The target is ribosome recycling factor from the endosymbiont GvMRE of Glomus versiforme.

Target sequence: MTEWAEKIEKLMEEDLNRLETNLRKVRSNQISLETIEELTVEQQGKKQKIEQLATLKINPDRQLVVHVFEPKKIQVINKAILESELGYQQVKMEKDEICFSLPPMTGETRQQLIKNVGKKIEQGKIDLRASRQKVLKEIDNLMKKKELSKNEQKLAEKEIEKVNEKYLKKIQELQKKKEKELTL

Starting minibinder: SKEKEKIRKELEKKLKKLRKQNRKNDKKLDELEAMGMPPEQLKKIQKIQEKEMEKLYKEVRKLFEKLDQ

Here is the predicted structure of the unmutated complex.
């Protein structure tokens, strides 16, 4: 494996990890407090996870109850949960507490989540394409400077294509796995 | 139940078809870009592809609705 194959593999592994993180944010058939606790809130340039700003529980009515440590931050926490694409809807808000409901998963809701997964997969493929083009551009620049032979260029391009196909396959497997979770 | 399992199998078939069609759509855009098609025309083709994909999404939604009955 050449230096080029190792370089593009590092870039694409980062792309894949970002996609995996984004896919975890899509609501599954099971409710997970961990997914909400990992959501970040940005205020005045500072990012914090919701678990650092609130305690979370599910009440007997299957509502998410968010008890905010600092009442001043309740609106930004509310906004982060509502914009998360997890499907929560605000039921009530008090001084230091927000309650959310998660509607039962309907056929329309599941189809919308499938479509959302597809959009995130598309963004992941775009990221892979950008990483590939970045490395191909670097090779082209070295060819123009005559610092890389034609044989070296062809070998590098073959290895880049092989790594690209490997990561496209990984993305397809992630999509299949997430869609399976939504059909259960 | 046997009826719900039949619906889940049909769902898996439709989801596989949706993924396969997305791969075909991506390959088509790559081929057109390699032949020099301008970005604004690629966007128009992408919109047509998205509209065609909506038919498959509607089929998936109907199957989910049956599963939840």
């Amino acid at each position: 494996m050449t230096e080029w194959a190792e370089k593009i593999e590092k870039l694409m592994e980062e792309d894949l990890n970002r996609l995996e993180t984004n896919l975890r944010k899509v609501r599954s058939n099971q409710i997970s407090l961990e997914t909400i606790e990992e959501l970040t809130v940005e205020q005045q340039g500072k990012k914090q996870k919701i678990e650092q700003l609130a305690t979370l529980k599910i009440n007997p009515d299957r509502q998410l109850v968010v008890h905010v440590f600092e009442p001043k931050k309740i609106q930004v926490i509310n906004k982060a949960i509502l914009e998360s694409e997890l499907g929560y809807q605000q039921v009530k808000m008090e001084k230091d507490e927000i309650c959310f409901s998660l509607p039962p998963m309907t056929g329309e809701t599941r189809q919308q989540l499938i479509k959302n997964v597809g959009k995130k997969i598309e963004q992941g493929k775009i990221d892979l394409r950008a990483s590939r083009q970045k490395v191909l551009k670097e090779i082209d620049n070295l060819m123009k400077k005559k610092e890389l032979s034609k044989n070296e260029q062809k070998l590098a391009e073959k290895e880049i294509e092989k790594v690209n196909e490997k990561y496209l396959k990984k993305i397809q497997e992630l999509q299949k796995k997430k869609e399976k979770e939504l059909t259960l | 139940s046997k009826e719900k399992e039949k619906i889940r199998k049909e769902l898996e078939k439709k989801l596989k078809k949706l993924r396969k069609q997305n791969r075909k759509n991506d390959k088509k855009l790559d081929e057109l870009e390699a032949m020099g098609m301008p970005p604004e025309q690629l966007k128009k083709i992408q919109k047509i592809q998205e509209k065609e994909m909506e038919k498959l999404y509607k089929e998936v939604r109907k199957l989910f609705e049956k599963l939840d009955q």

All structures and effects on binding described here are computed predictions, not measurements.

## Position 26

The binder's Asp26 forms a salt bridge with the target's Lys125, so what happens with asparagine in place of Asp26? The mutation is predicted to diminish binding, and the mutant has no reliable placement on the target. Asparagine keeps the shape but drops the charge, probably with nothing here to compensate. The starting design remains the current lead.

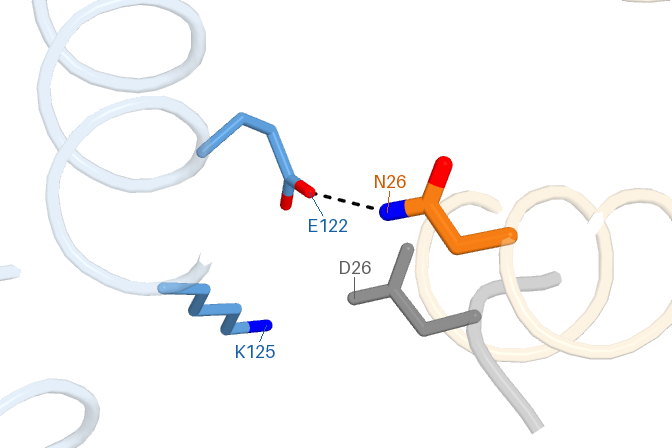
Asparagine in place of Asp26 near the target's Glu122 and Lys125, with the old side chain gray, the new one orange and target residues blue. The close-ups each come from a single predicted structure, whose polar contacts are dashed; a bond that most other predictions lack is treated as absent in the text.

## Positions 61 and 64

The binder's Arg61 rests against the target's Glu108 and Gln111, while its Phe64 nestles among the target's Gly107, Arg110, Gln111, Ile114, Leu182 and Thr183. How do histidine in place of Arg61 and tyrosine in place of Phe64 fare? Together they are predicted to diminish binding, and the docking becomes uncertain. Tyrosine's hydroxyl may crowd a snug site, though either mutation could be responsible.

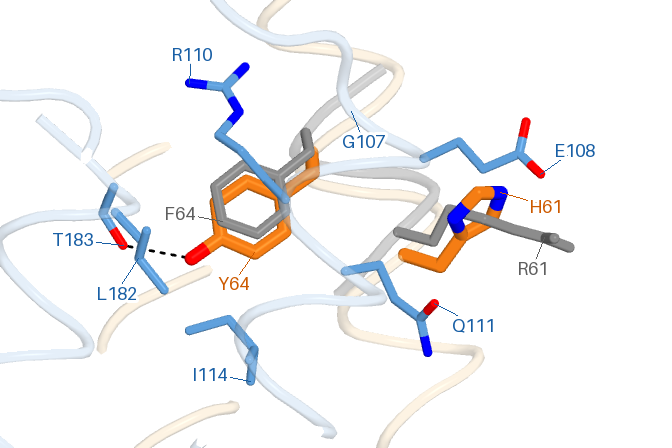
Histidine at 61 and tyrosine at 64, with the target's Glu108, Arg110, Gln111 and Ile114.

## Position 61

What about methionine in place of Arg61 alone, beside the target's Glu108 and Gln111? Predicted binding diminishes sharply, with no dependable model of the complex. A long, greasy side chain may be a poor match for these polar neighbors.

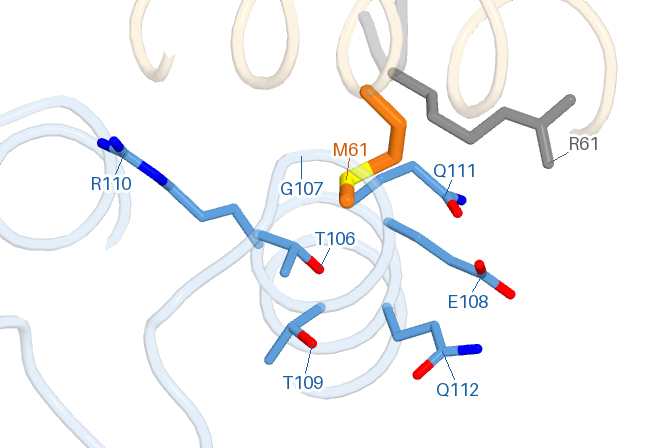
Methionine at 61, overlaid on the lead's pose near the target's Glu108 and Gln111.

## Position 68

The binder's Asp68 pairs with the target's Arg110. What does glycine in place of Asp68 do? It is predicted to diminish binding greatly, and no trustworthy pose emerges. Glycine cannot form the salt bridge and may also fray the end of the second helix.

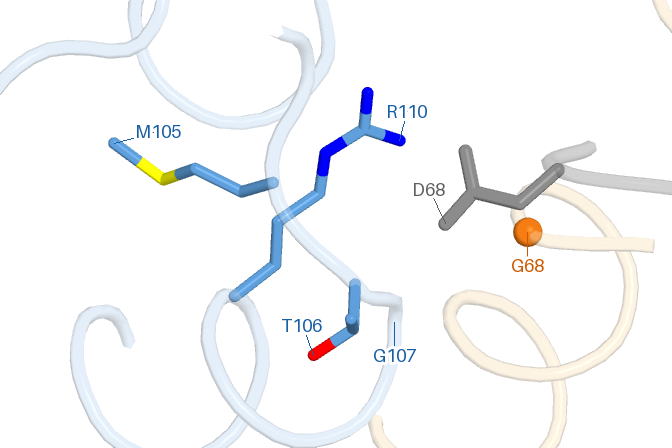
Glycine at 68, with the target's Gly107 and Arg110.

## Position 8

The binder's Arg8 only grazes the target's Thr183. How does glutamine in place of Arg8 fare? Binding is predicted to diminish steeply, leaving the binder's position unresolved. So faint a contact does not explain the result.

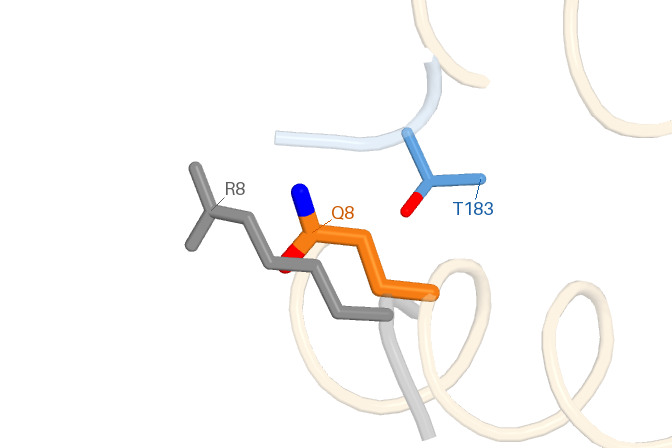
Glutamine at 8, with the target's Thr183.

## Positions 22, 26 and 33

The binder's Asn22 and Glu33 make no lasting contact, while its Asp26 pairs with the target's Lys125. What follows from methionine in place of Asn22, asparagine in place of Asp26 and methionine in place of Glu33? The trio is predicted to boost binding and becomes the current lead.

Met22 lies against the target's Gly118, Glu122 and Gln175, and Met33 against its Arg129. Asn26 touches the target's Lys125 and hydrogen-bonds to its Arg129. The binder's Arg19 and Tyr57 also gain packing against the target's Glu179 and Ile114, respectively. Since Asn26 alone was unfavorable, the methionines probably contribute, perhaps by covering the hydrocarbon stems of polar side chains.

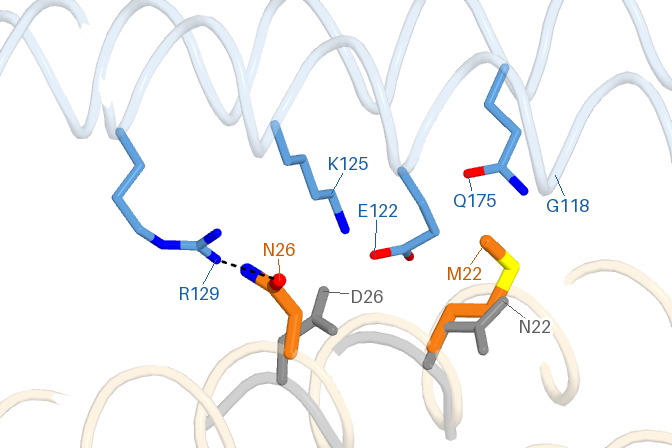
Methionine at 22 and asparagine at 26, with the target's Gly118, Glu122, Lys125, Arg129 and Gln175.

## Position 64

The binder's Phe64 still sits among six target residues, including Arg110, Gln111 and Ile114. What is the effect of glutamine in place of Phe64? It is predicted to diminish binding severely, and the complex cannot be modelled with confidence. A flexible amide probably cannot replace the ring's broad nonpolar face.

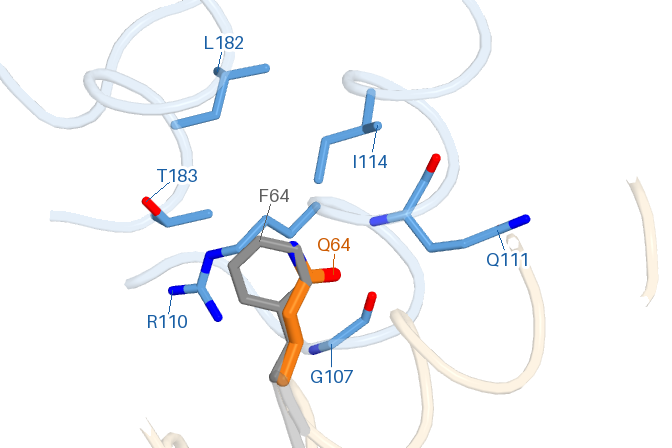
Glutamine at 64, with the target's Gly107, Arg110, Gln111 and Ile114.

## Position 22

The binder's Met22 spans the target's Gly118, Glu122 and Gln175. What happens with alanine in place of Met22? Predicted binding diminishes greatly, and the placement turns unreliable. Glycine's lack of a side chain likely leaves a hollow at Gly118 that methionine can reach and alanine cannot.

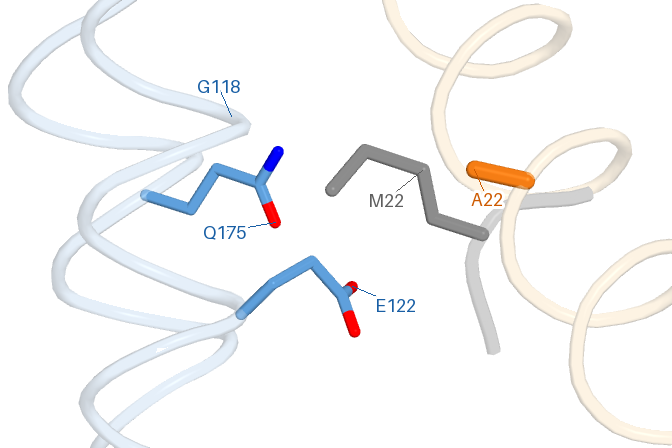
Alanine at 22, with the target's Gly118, Glu122 and Gln175.

## Position 50

The binder's Glu50 has no persistent partner on the target. What comes of glutamine in place of Glu50? This mutant is predicted to boost binding and takes over as the current lead. Gln50 finds no partner either, although the binder's Met33 now also reaches the target's Gln133. The contacts offer no direct explanation.

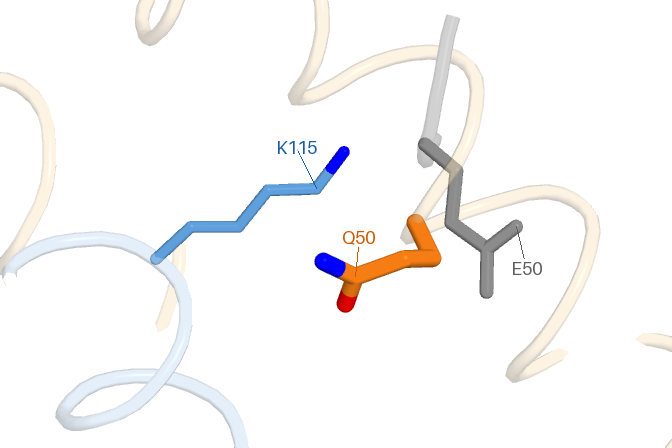
Glutamine at 50, with the target's Lys115.

## Positions 19 and 30

The binder's Arg19 lies along the target's Gln175 and Lys176 and forms a salt bridge with its Glu179. The binder's Asp30 pairs with the target's Arg129 and Arg132. How do methionine in place of Arg19 and valine in place of Asp30 fare? They are predicted to diminish binding sharply, with no credible docking. Losing charge pairing at both sites is the likely cause, though their shares cannot be separated.

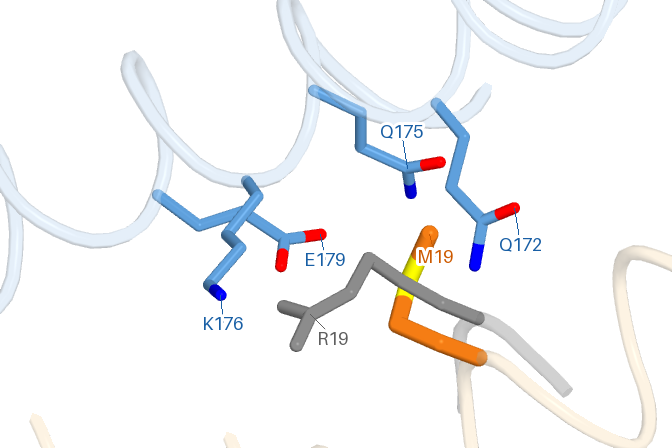
Methionine at 19, overlaid on the lead's pose near the target's Gln175, Lys176 and Glu179.

## Position 57

The binder's Tyr57 leans on the target's Ile114 and Lys115. What does histidine in place of Tyr57 do? Binding is predicted to diminish greatly, and the pose is left in doubt. The smaller, more polar ring probably covers the isoleucine and the lysine's stem less well.

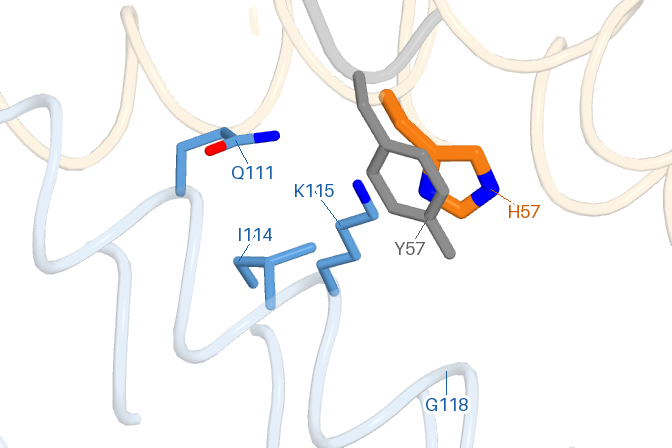
Histidine at 57, overlaid on the lead's pose near the target's Ile114 and Lys115.

## Position 58

The binder's Lys58 makes no consistent contact with the target. What happens when the charge is reversed, with aspartate in place of Lys58? The mutation is predicted to boost binding and joins the current lead. Asp58 has no regular partner in this model, and the binder's Arg61 loses touch with the target's Glu108. A negative charge might suit this lysine- and arginine-rich target face, but the contacts do not account for the gain.

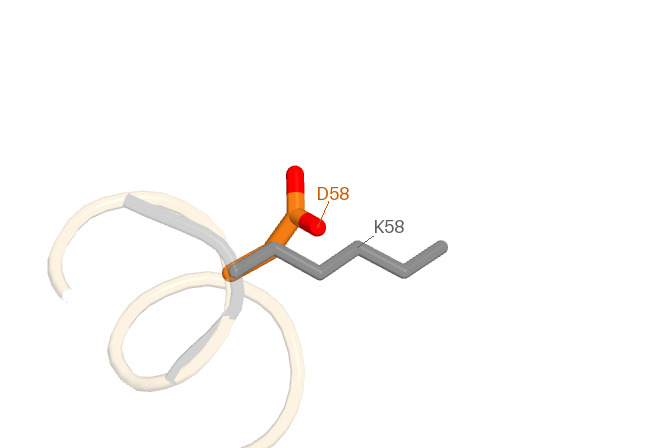
Aspartate at 58, with no target residue close enough to draw.

## Positions 61, 64 and 67

The binder's Arg61 now touches only the target's Gln111, its Phe64 fills the site by the target's Ile114, and its Leu67 brushes the target's Arg110. What about tyrosine in place of Arg61, asparagine in place of Phe64 and glutamine in place of Leu67? The set is predicted to diminish binding severely and yields no convincing complex. The missing phenyl ring is a likely factor, given the result with glutamine at 64, but the other mutations may contribute.

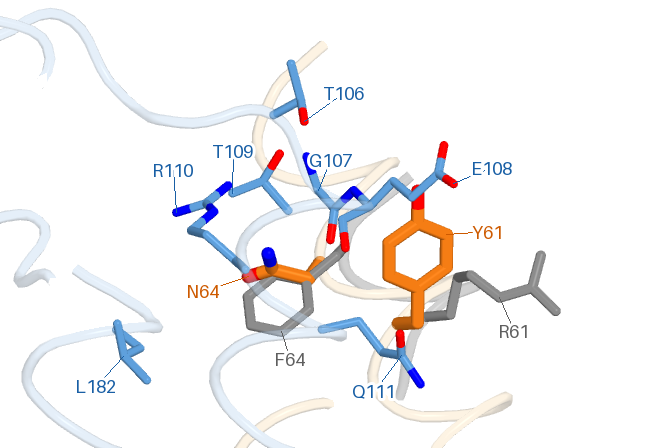
Tyrosine at 61 and asparagine at 64, overlaid on the lead's pose near the target's Gly107, Arg110 and Gln111.

## Positions 22 and 64

The binder's Met22 covers the target's Gly118, Ile121, Glu122 and Gln175, and its Phe64 covers Gly107, Arg110, Gln111, Ile114 and Thr183. How do lysine in place of Met22 and serine in place of Phe64 fare? Predicted binding diminishes steeply.

Lys22 touches only the target's Glu122, while Ser64 hydrogen-bonds to its Arg110 and the backbone of its Gly107. The binder's Asn26 trades the target's Lys125 and Arg129 for a hydrogen bond to Glu122. New polar contacts apparently cannot repay the lost nonpolar packing.

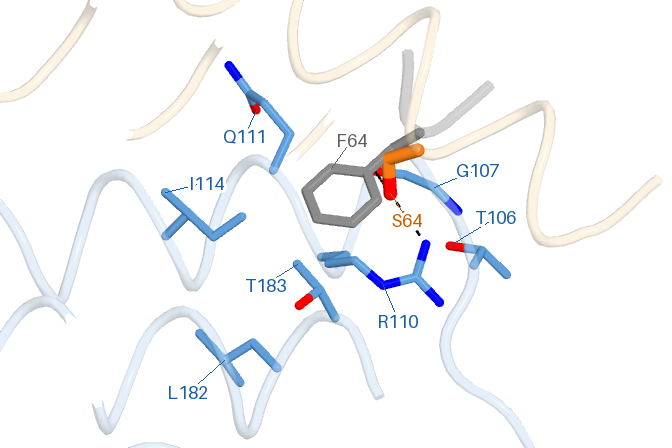
Serine at 64, with the target's Gly107, Arg110, Gln111 and Ile114.

## Positions 18, 64 and 68

The binder's Leu18 skims the target's Gln175 and Glu179, and its Phe64 sits by the target's Ile114. Its Asp68 pairs with the target's Arg110 and hydrogen-bonds to the backbone of Gly107. What follows from aspartate in place of Leu18, methionine in place of Phe64 and threonine in place of Asp68? The mutant is predicted to diminish binding greatly, and its placement is uncertain. It gives up both a ring and a salt bridge, and Asp18 may repel Glu179, so no single cause can be assigned.

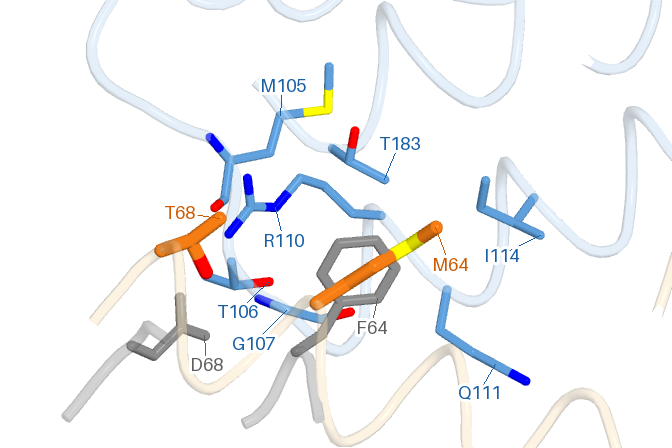
Methionine at 64 and threonine at 68, overlaid on the lead's pose near the target's Gly107, Arg110 and Ile114.

## Positions 18, 19 and 64

The binder's Leu18 lies lightly by the target's Glu179, its Arg19 pairs with that glutamate, and its Phe64 contacts the patch around the target's Ile114. What about tyrosine in place of Leu18, lysine in place of Arg19 and leucine in place of Phe64? These mutations are predicted to diminish binding sharply. The binder adopts a different pose, in which none of the three new residues holds a contact. Keeping the charge at 19 and a nonpolar group at 64 seems insufficient in this combination.

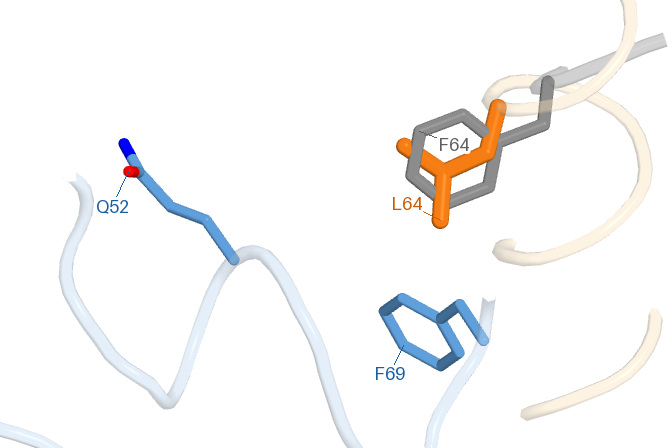
Leucine at 64, with the lead superimposed on the mutant's pose and the target's Gln52 and Phe69 drawn.

## Positions 34 and 61

The binder's Ala34 has no stable contact, and its Arg61 rests on the target's Gln111. What do lysine in place of Ala34 and glycine in place of Arg61 do? The pair is predicted to boost binding and becomes the current lead. Lys34 just reaches the target's Glu161, and Gly61 keeps only a faint contact with Gln111. Lys34 may add weak attraction, and Arg61 may be dispensable now that its Glu108 contact is gone, but neither mutation is tested alone.

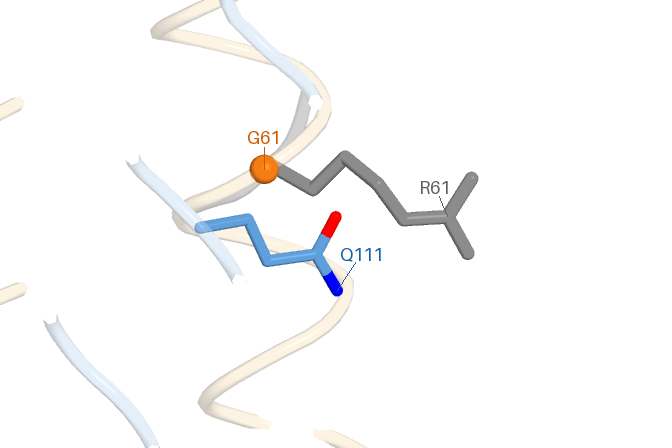
Glycine at 61, with the target's Gln111.

## Positions 18, 23 and 64

The binder's Leu18 grazes the target's Gln175 and Glu179, its Arg23 lies against the target's Gln172, and its Phe64 spans the site from Gly107 to Ile114 and Thr183. How do tyrosine in place of Leu18, tyrosine in place of Arg23 and isoleucine in place of Phe64 fare? Binding is predicted to diminish greatly.

Tyr18 hydrogen-bonds to the target's Gln175 and Glu179, and the binder's Lys27 gains a salt bridge with the target's Glu165. However, Tyr23 only brushes the target's Lys125 and Glu165, and Ile64 retains just Gly107 and Arg110. The binder's Leu15 also loses the target's Ile114. The lost packing probably outweighs the added polar bonds.

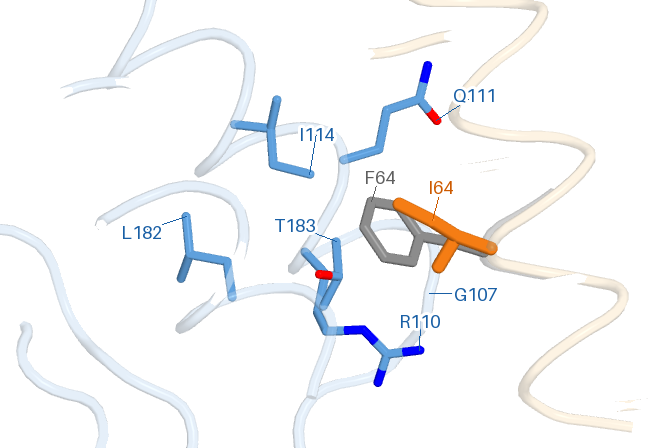
Isoleucine at 64, with the target's Gly107, Arg110, Gln111, Ile114 and Thr183.

## What the predictions favor

The best design overall: SKEKEKIRKELEKKLKKLRKQMRKNNKKLDELMKMGMPPEQLKKIQKIQQKEMEKLYDEVGKLFEKLDQ

It carries Met22, Asn26, Met33, Lys34, Gln50, Asp58 and Gly61. Together these are predicted to boost binding greatly over the start, and the interface is modelled with confidence.

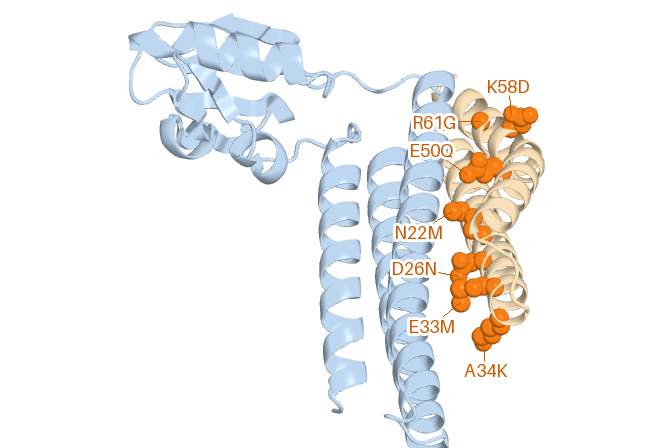
The final complex, with the target pale blue, the binder pale orange and side chains that differ from the start as orange spheres.

The predictions favor broad nonpolar contact with this highly charged target. The binder's Phe64, Tyr57 and Leu15 gather around the target's Ile114, and every mutant that replaces either ring has diminished predicted binding. Binder position 22 calls for a long nonpolar side chain over the target's Gly118 and Ile121, while Met33 extends the interface across the target's Arg129 and Gln133.

Matched charges flank this packing: the binder's Arg19 with the target's Glu179, Asp30 with Arg129 and Arg132, Glu54 with Lys115, and Asp68 with Arg110. In the final model, the binder's Asn26 and Asp58 add hydrogen bonds to the target's Arg129 and Gln111, respectively. Positions with little or no contact, such as 50 and 58, are worth varying, though Arg8 shows that they can be sensitive too.

The predictions argue against shrinking the side chain at 22, replacing the rings at 57 and 64, removing salt bridges without compensation, or trading nonpolar packing for extra hydrogen bonds.